Client: The target is a DNA methyltransferase from Pseudomonadota, possibly just one domain of it.

Target sequence: MTAGYSQETLARAKSLRHALTDQEKKLWGALRDRRLGGFKFRKQQPIGPFIADFVCQDQRLIVEIDGSQHAESQTDTARDAFLNDKGYRVLRVWNNEVTGNLSGVLTAILAALSDPHPPIASQWAPPSP

Starting minibinder: GQEEFDREEIRTREELKRKMKEIYYRAQQETISSEEVIRARRYLRRALRRFPSLKEILLNMLDYLRELLPKVREVERRRRQ

Predicted structure:
Amino acid sequence: MTAGYSQETLARAKSLRHALTDQEKKLWGALRDRRLGGFKFRKQQPIGPFIADFVCQDQRLIVEIDGSQHAESQTDTARDAFLNDKGYRVLRVWNNEVTGNLSGVLTAILAALSDPHPPIASQWAPPSP
Amino acid sequence: GQEEFDREEIRTREELKRKMKEIYYRAQQETISSEEVIRARRYLRRALRRFPSLKEILLNMLDYLRELLPKVREVERRRRQ
Repeated sequence: MTAGYSQETLARAKSLRHALTDQEKKLWGALRDRRLGGFKFRKQQPIGPFIADFVCQDQRLIVEIDGSQHAESQTDTARDAFLNDKGYRVLRVWNNEVTGNLSGVLTAILAALSDPHPPIASQWAPPSP
Repeated sequence: GQEEFDREEIRTREELKRKMKEIYYRAQQETISSEEVIRARRYLRRALRRFPSLKEILLNMLDYLRELLPKVREVERRRRQ
């Protein structure tokens, strides 16, 4: 675009944080309106310079959908440390588990919400067959 | 179509989220130079003009880097002594 943004393109840019992936929509459908255990979740929440996929503020739990098996571990570790310093803990769940095993994902989230001594960050995976 | 536009919007948002993590990770390294901090701030100011809906996270990182810059310059000054 050589002349800059059109009004439609600019409007879309201003609303970037509102678009959700299919997996984000599916998980949000189960979390919204206190549907999971009566806990209040918010989506796409800014915390410092970062956006959390879903956050339960009362329990300081962040739930992140991980769509990549690639290791971003160093940058994720730095981000998680920032979030942990703010009192949050991070639970990561895989995209494919949200798609194909939502009940397992929700069970893991409930367990994390109830844990009196939670790990500061973790990746959930279902038990091996 | 609308699906293609949504995919581009998601991709662009995810790219910015990744870049924010990279900038923050680099800013934690003791080897960061004042030139790198200035370059990161320039990138973030351009992003702010393009994505005003992400103002809060961008301004938070800009503020962090603003406070970091004099500390980085002091380290650089001491190394030249």

Consultant: Every structure and change in binding discussed here is predicted, not measured.

Client: Does mutating the binder with K17V, M20V and F51W improve or worsen binding?

Consultant: It worsens predicted binding greatly. In the starting design, Lys17 lies against target Ile51 and forms a salt bridge with target Asp53, Met20 rests on target Pro49, and Phe51 on target Leu16. The mutant cannot be placed reliably. The short valines may lack the reach, or tryptophan may crowd the loop, but their effects cannot be separated. The starting design remains the incumbent.

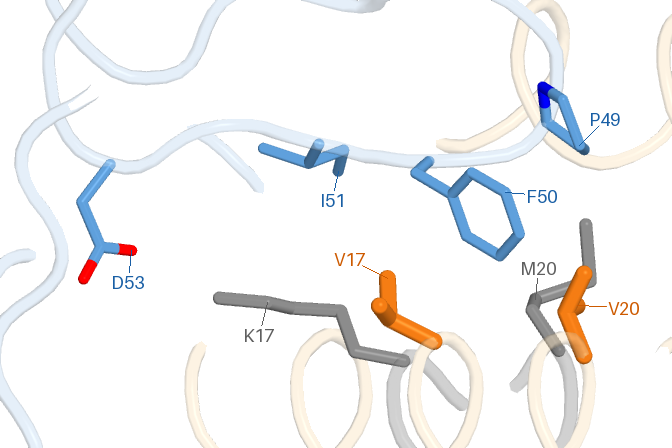
K17V and M20V overlaid on the starting pose, with old side chains gray, new ones orange, and target Pro49, Phe50, Ile51 and Asp53 blue. The close-ups each come from a single predicted structure, whose polar contacts are dashed; the discussion ignores those that don't recur across predictions.

Client: Do D6E, R13I, Y24H and L54D tend to improve or spoil binding?

Consultant: They improve it in the model, making this mutant the incumbent. Binder Arg13 has a salt bridge to target Glu24 and a hydrogen bond to the target's Ala19 backbone. Ile13 instead nestles against target Leu16, His18 and Ile51, bonding backbone to backbone with target Arg17. In the binder's loop, Asp54 gains a hydrogen bond to the target's Leu16 backbone, which a leucine side chain cannot make. His24 keeps the tyrosine's partners, and position 6 has no lasting contact either way. The whole pose shifts, and no single mutation can take the credit.

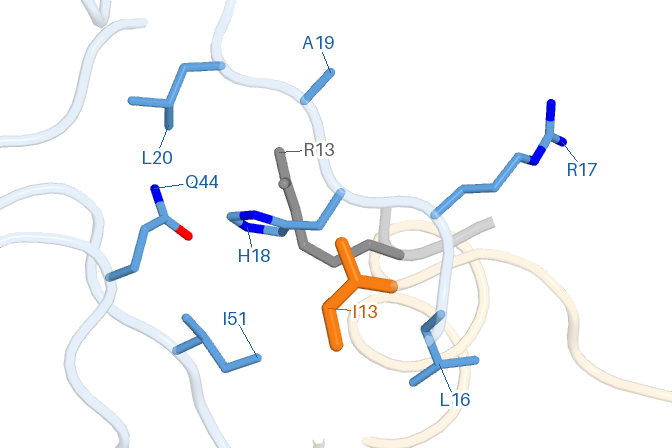
R13I among target Leu16, Arg17, His18, Ala19 and Ile51.

Client: Do E14Q and F51Y leave binding intact?

Consultant: Yes, and they are predicted to improve it, so both carry forward. Binder Tyr51 lies along target Lys14, Ser15 and Leu16 just as phenylalanine does. Gln14 only grazes target Arg17 and Glu24, where glutamate has no stable contact. Removing a negative charge near target Glu24 may help, but the contacts do not clearly explain the gain.

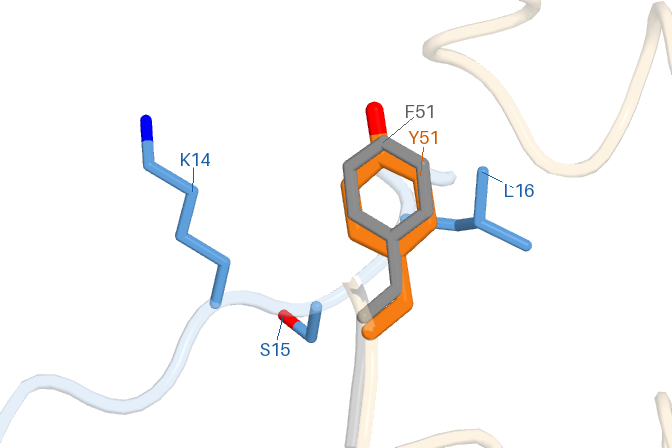
F51Y beside target Lys14, Ser15 and Leu16.

Client: Is binding preserved, improved or reduced following N60S?

Consultant: Improved, by prediction, and Ser60 joins the incumbent. Asparagine here, on the binder's third helix, merely brushes target Pro46 and Gly48. Serine settles against that proline and hydrogen bonds to the glycine's backbone. The smaller side chain probably lets the helix sit closer, and binder Met20 and Tyr64 also gain contact with target Pro49 and Phe82, respectively.

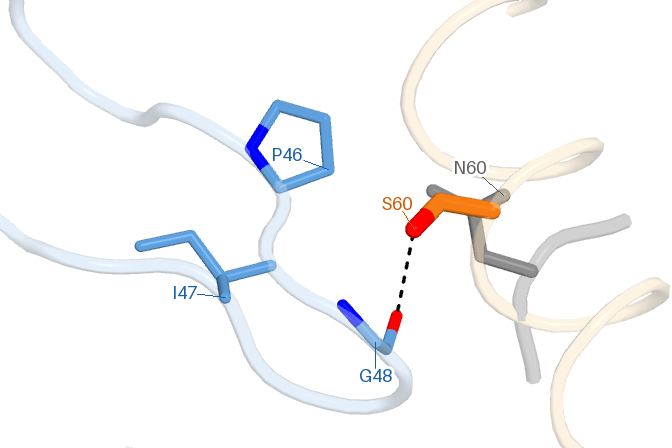
N60S beside target Pro46, Ile47 and Gly48.

Client: Do H24I, I57E, S60T and M61I compromise binding relative to the incumbent?

Consultant: Yes, severely in the prediction, which finds no dependable pose. In the incumbent, His24 meets target Phe50, Ala78 and Phe82, while Ile57, Ser60 and Met61 cover the target's stretch from Pro46 to Ile51. Glutamate would put a charge on a nonpolar patch, and three new beta-branched side chains may suit the helices poorly. Any of these could be responsible.

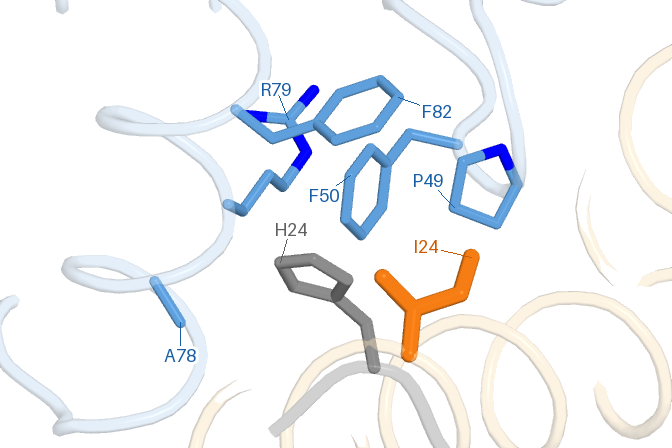
H24I overlaid on the incumbent's pose, near target Phe50, Ala78 and Phe82.

Client: Can you tell me whether F5H with I13R improves or worsens binding?

Consultant: It is expected to worsen it sharply, and no convincing complex emerges. Binder Phe5 has no stable contact in the incumbent, so suspicion falls on losing Ile13's fit against target Leu16, His18 and Ile51, though this pair alone cannot establish that.

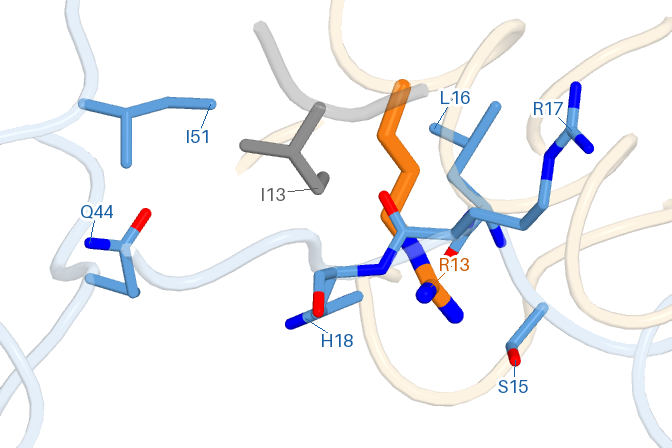
I13R overlaid on the incumbent's pose, near target Leu16, Arg17, His18 and Ile51.

Client: Does E6D tend to improve or spoil binding?

Consultant: Neither, the model suggests, so Glu6 stays. Neither acid holds on to the target from this first-helix position, which suggests D6E contributes little to the earlier gain.

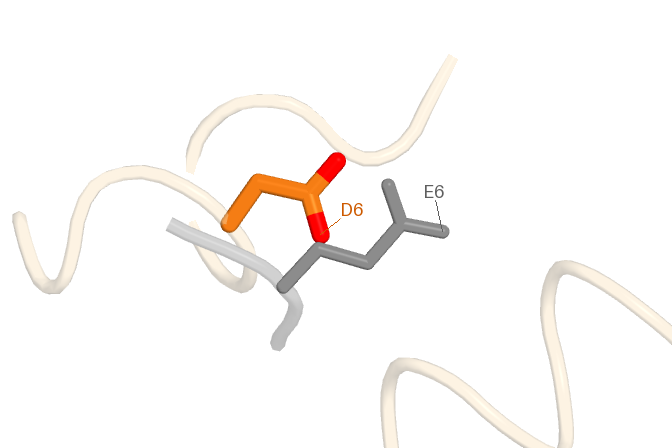
E6D, with no target residue close enough to draw.

Client: Do H24Y, Y51F and M61Q leave binding intact?

Consultant: No, they impair predicted binding. The binder's restored Tyr24 and Phe51 touch the same residues as His24 and Tyr51. Met61 covers target Pro49 and Ile51, whereas Gln61 keeps the proline, adds a hydrogen bond to its backbone and loses the isoleucine. That bond may not repay the lost nonpolar contact, although the reversions could also matter.

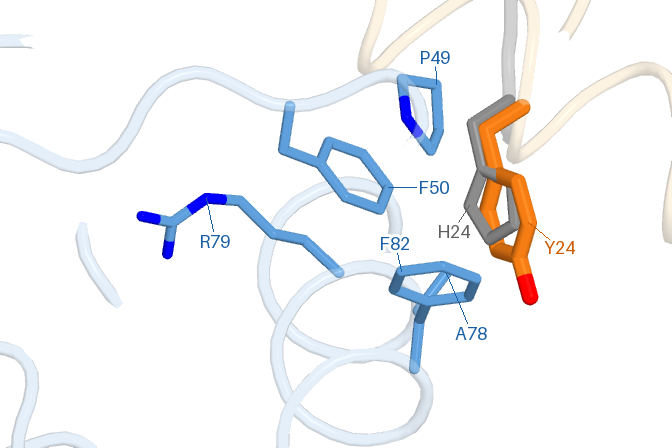
H24Y facing target Phe50, Ala78 and Phe82.

Client: Is binding preserved, improved or reduced following H24Y, Y51F, S60N and M61Q?

Consultant: Greatly reduced, as computed. This is the previous mutant plus S60N, and it fares worse. Binder Asn60 gives up serine's hydrogen bond to the target's Gly48 backbone and only skims target Pro46, which supports the value of serine in this setting.

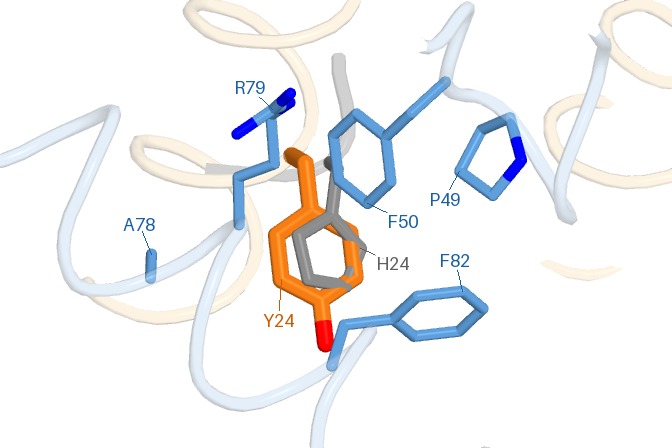
H24Y with target Pro49, Phe50, Ala78, Arg79 and Phe82.

Client: Does I13R alone compromise binding relative to the incumbent?

Consultant: Yes, the predicted loss is large, with no trustworthy pose. Replacing binder Ile13, which sits against target Leu16, His18 and Ile51, is enough to unsettle this incumbent. Yet the starting design accommodates arginine, so the difficulty seems to depend on the surrounding sequence.

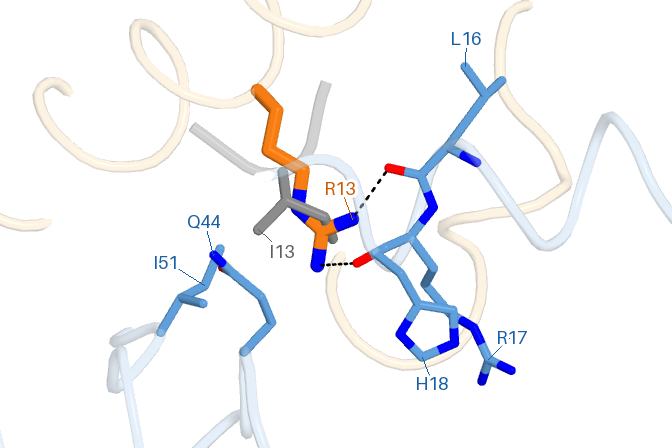
I13R near target Leu16, Arg17, His18, Gln44 and Ile51.

Client: Do I10W, I13E, Q14W and P52Y improve or worsen binding?

Consultant: They worsen modelled binding greatly, leaving the placement uncertain. In the incumbent, Ile10 and Gln14 scarcely reach the target, and Pro52 rests on target Lys14. The mutant adds three bulky rings and puts a charge where Ile13 meets target Leu16 and Ile51. Crowding and lost nonpolar contact are both plausible causes.

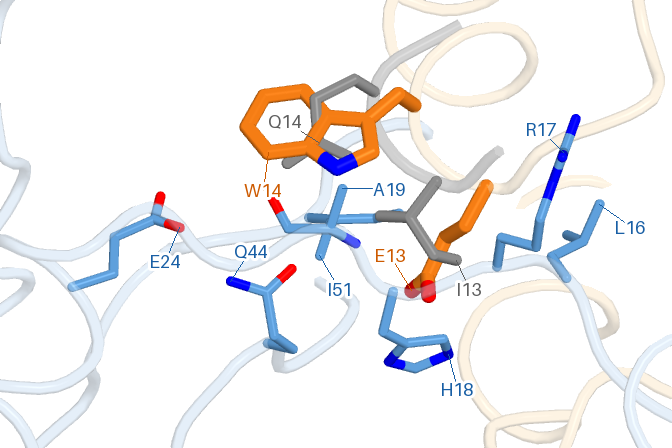
Q14W and I13E overlaid on the incumbent's pose, near target Leu16, Arg17, Ala19, Glu24 and Ile51.

Client: Does K21L tend to improve or spoil binding?

Consultant: It tends to spoil it, by prediction. Lys21, on the binder's first helix, lies against target Phe50 and Arg79 and pairs its charge with target Asp76. Leucine keeps the first two contacts and adds target Thr75, but cannot form the salt bridge. The charge pairing appears to be worth more than the extra packing.

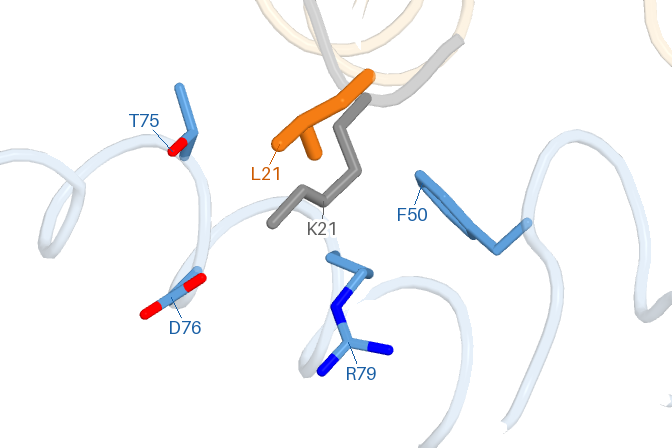
K21L among target Phe50, Thr75, Asp76 and Arg79.

Client: Do T12N and K17L leave binding intact?

Consultant: No, they are predicted to impair it badly, and the mutant has no reliable pose. In the incumbent, Thr12 touches target Arg17, and Lys17 spans target Ile51 and Asp53. Leucine could mimic lysine's nonpolar stem but not its charged tip. Losing that salt bridge is a likely cause, though T12N may contribute.

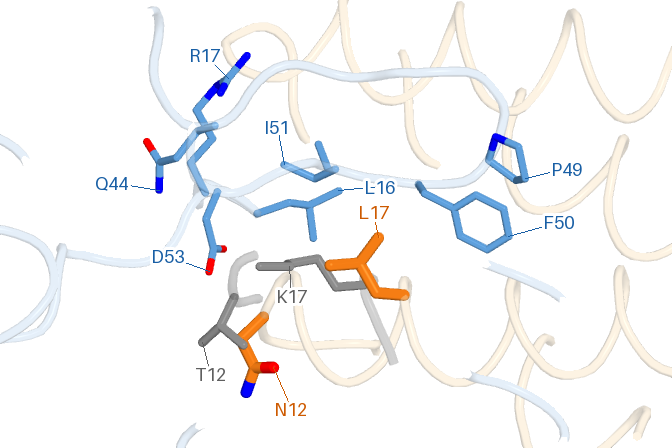
K17L and T12N near target Arg17, Ile51 and Asp53.

Client: Is binding preserved, improved or reduced following I13R with Y51F?

Consultant: Much reduced in the model, again without a credible complex. Restoring binder Phe51, in the loop facing target Lys14 through Leu16, does not rescue the exchange of Ile13 for arginine.

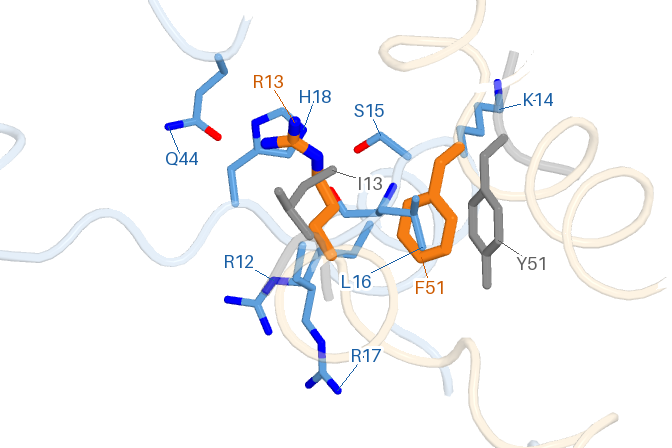
I13R and Y51F overlaid on the incumbent's pose, near target Lys14, Ser15, Leu16, Arg17 and His18.

Client: Do R11E, K17A, K21T and I57V compromise binding relative to the incumbent?

Consultant: Yes, computed binding is weaker. Binder Glu11 keeps a backbone hydrogen bond with target Arg17 while removing a positive charge beside it, and Val57 retains isoleucine's partners. Binder Ala17 and Thr21 still touch target Ile51 and Phe50, respectively, but the salt bridges to target Asp53 and Asp76 are gone. Their loss is the likeliest explanation, consistent with the other mutants lacking these lysines.

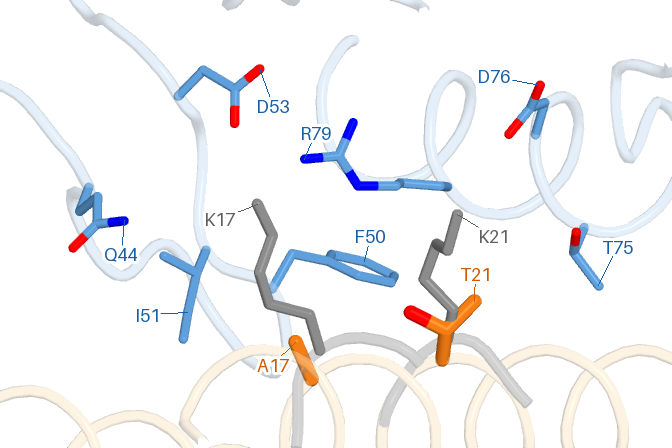
K21T and K17A near target Phe50, Ile51, Asp53 and Asp76.

Client: Can you tell me whether I13R, R39E and A47V improve or worsen binding?

Consultant: They improve predicted binding, and this mutant becomes the incumbent. Binder Arg13 trades isoleucine's largely nonpolar fit for a polar network: hydrogen bonds to target Gln44 and to the target's backbone at Leu16 and Ala19, plus a salt bridge with target Glu24. Nearby, binder Phe5, Glu6 and Glu9 gain contacts with target Lys14, Ala19 and Ser15, respectively.

Since I13R alone is so damaging, one or both second-helix mutations must make the difference. The contacts do not show how, as Glu39 has no stable partner on the target and Val47 only grazes target Leu16.

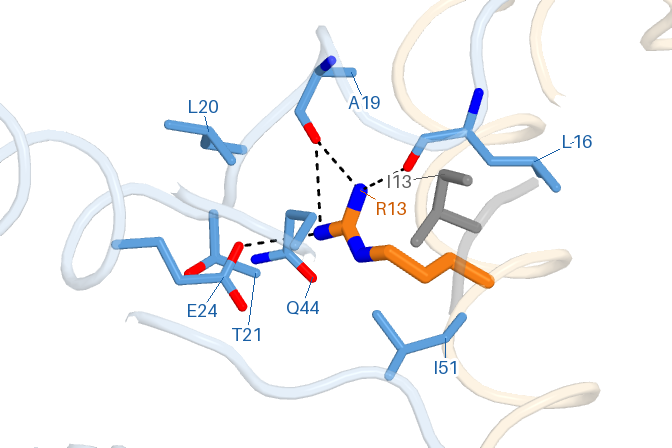
I13R among target Leu16, Ala19, Glu24 and Gln44.

Client: Do F5Y and S60N tend to improve or spoil binding?

Consultant: They seem to do neither in the model, so the incumbent stands. Binder Tyr5 keeps phenylalanine's contact with target Lys14 and adds a hydrogen bond to the target's Arg12 backbone, while Asn60 loses the bond to target Gly48. These may cancel, or serine may matter less now that it no longer rests on target Pro46.

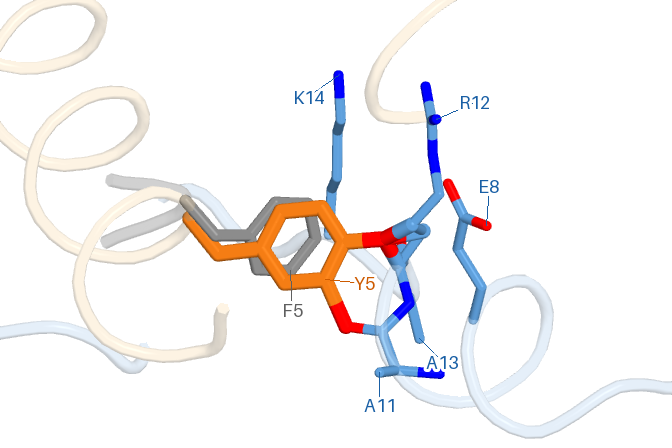
F5Y beside target Ala11, Arg12 and Lys14.

Client: Does Y25F leave binding intact?

Consultant: Yes, predicted binding is essentially untouched, and the incumbent keeps Tyr25. Phenylalanine loses the hydrogen bond to target Gln74 but still lies against target Gln74, Thr75 and Ala78. The hydroxyl therefore looks dispensable.

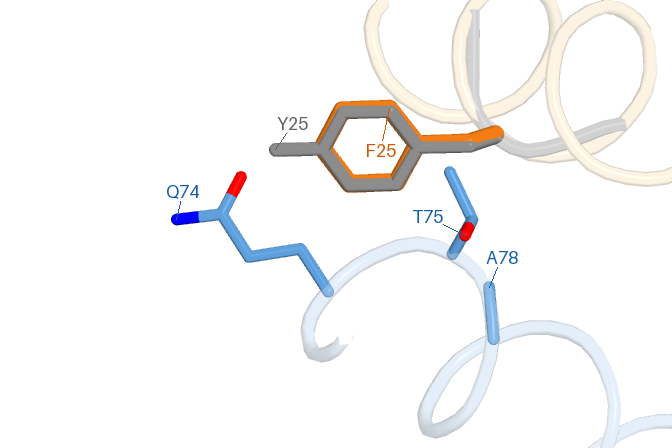
Y25F against target Gln74, Thr75 and Ala78.

Client: Is binding preserved, improved or reduced following E6A and R13N?

Consultant: Reduced, according to the prediction. Binder Ala6 loses glutamate's contact with target Ala19. Asn13, shorter than arginine and uncharged, makes only glancing contacts, without the hydrogen bonds or the salt bridge to target Glu24. That is probably the greater loss, though neither mutation is isolated.

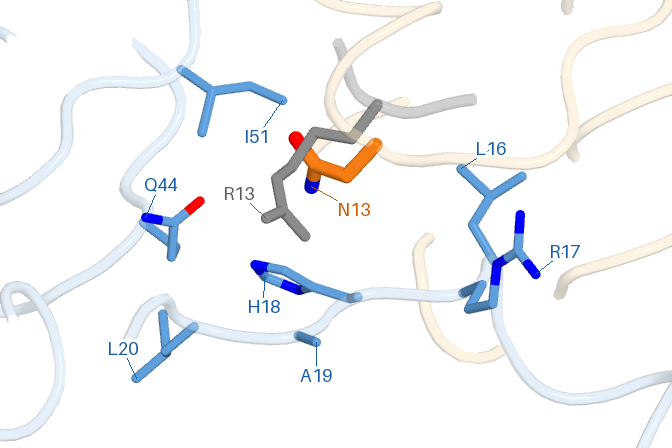
R13N near target Leu16, Arg17, Ala19, Gln44 and Ile51.

Client: Which design is best overall?

Consultant: The incumbent that adds I13R, R39E and A47V, which is predicted to bind far better than the start, with a confidently modelled interface. It carries D6E, E14Q, Y24H, R39E, A47V, F51Y, L54D and N60S, with position 13 back at arginine.

Final sequence: GQEEFEREEIRTRQELKRKMKEIHYRAQQETISSEEVIEARRYLRRVLRRYPSDKEILLSMLDYLRELLPKVREVERRRRQ

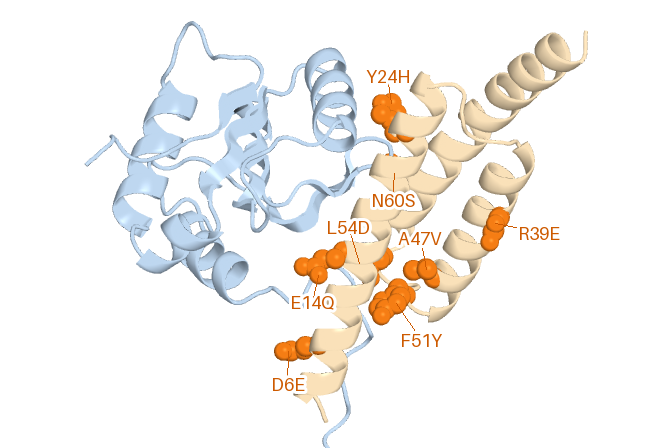
The final complex, with the target pale blue, the binder pale orange and side chains that differ from the start as orange spheres.

Client: What does this target want from a binder?

Consultant: The predictions favor a first helix with lysines at 17 and 21, their stems on target Ile51 and Phe50 and their charges paired with target Asp53 and Asp76. Rings at binder positions 24 and 25 cover target Phe50 and the helical surface from Gln74 to Phe82. Position 13 suits isoleucine for packing or arginine for a polar network, but in the later designs arginine succeeds only alongside R39E and A47V.

In the binder's loop, the favored designs have Tyr51 and Asp54 around target Leu16, though neither is shown to help alone. On the third helix, they have nonpolar side chains at 57 and 61 over target Pro46, Pro49 and Ile51, and a small serine at 60 bonding to the target's Gly48 backbone.

The predictions argue against removing the lysines' charges or changing position 13 without regard to the rest of the binder. Less firmly, because those mutations come in groups, they also disfavor polar residues at 57 and 61 and tryptophans at 10, 14 and 51.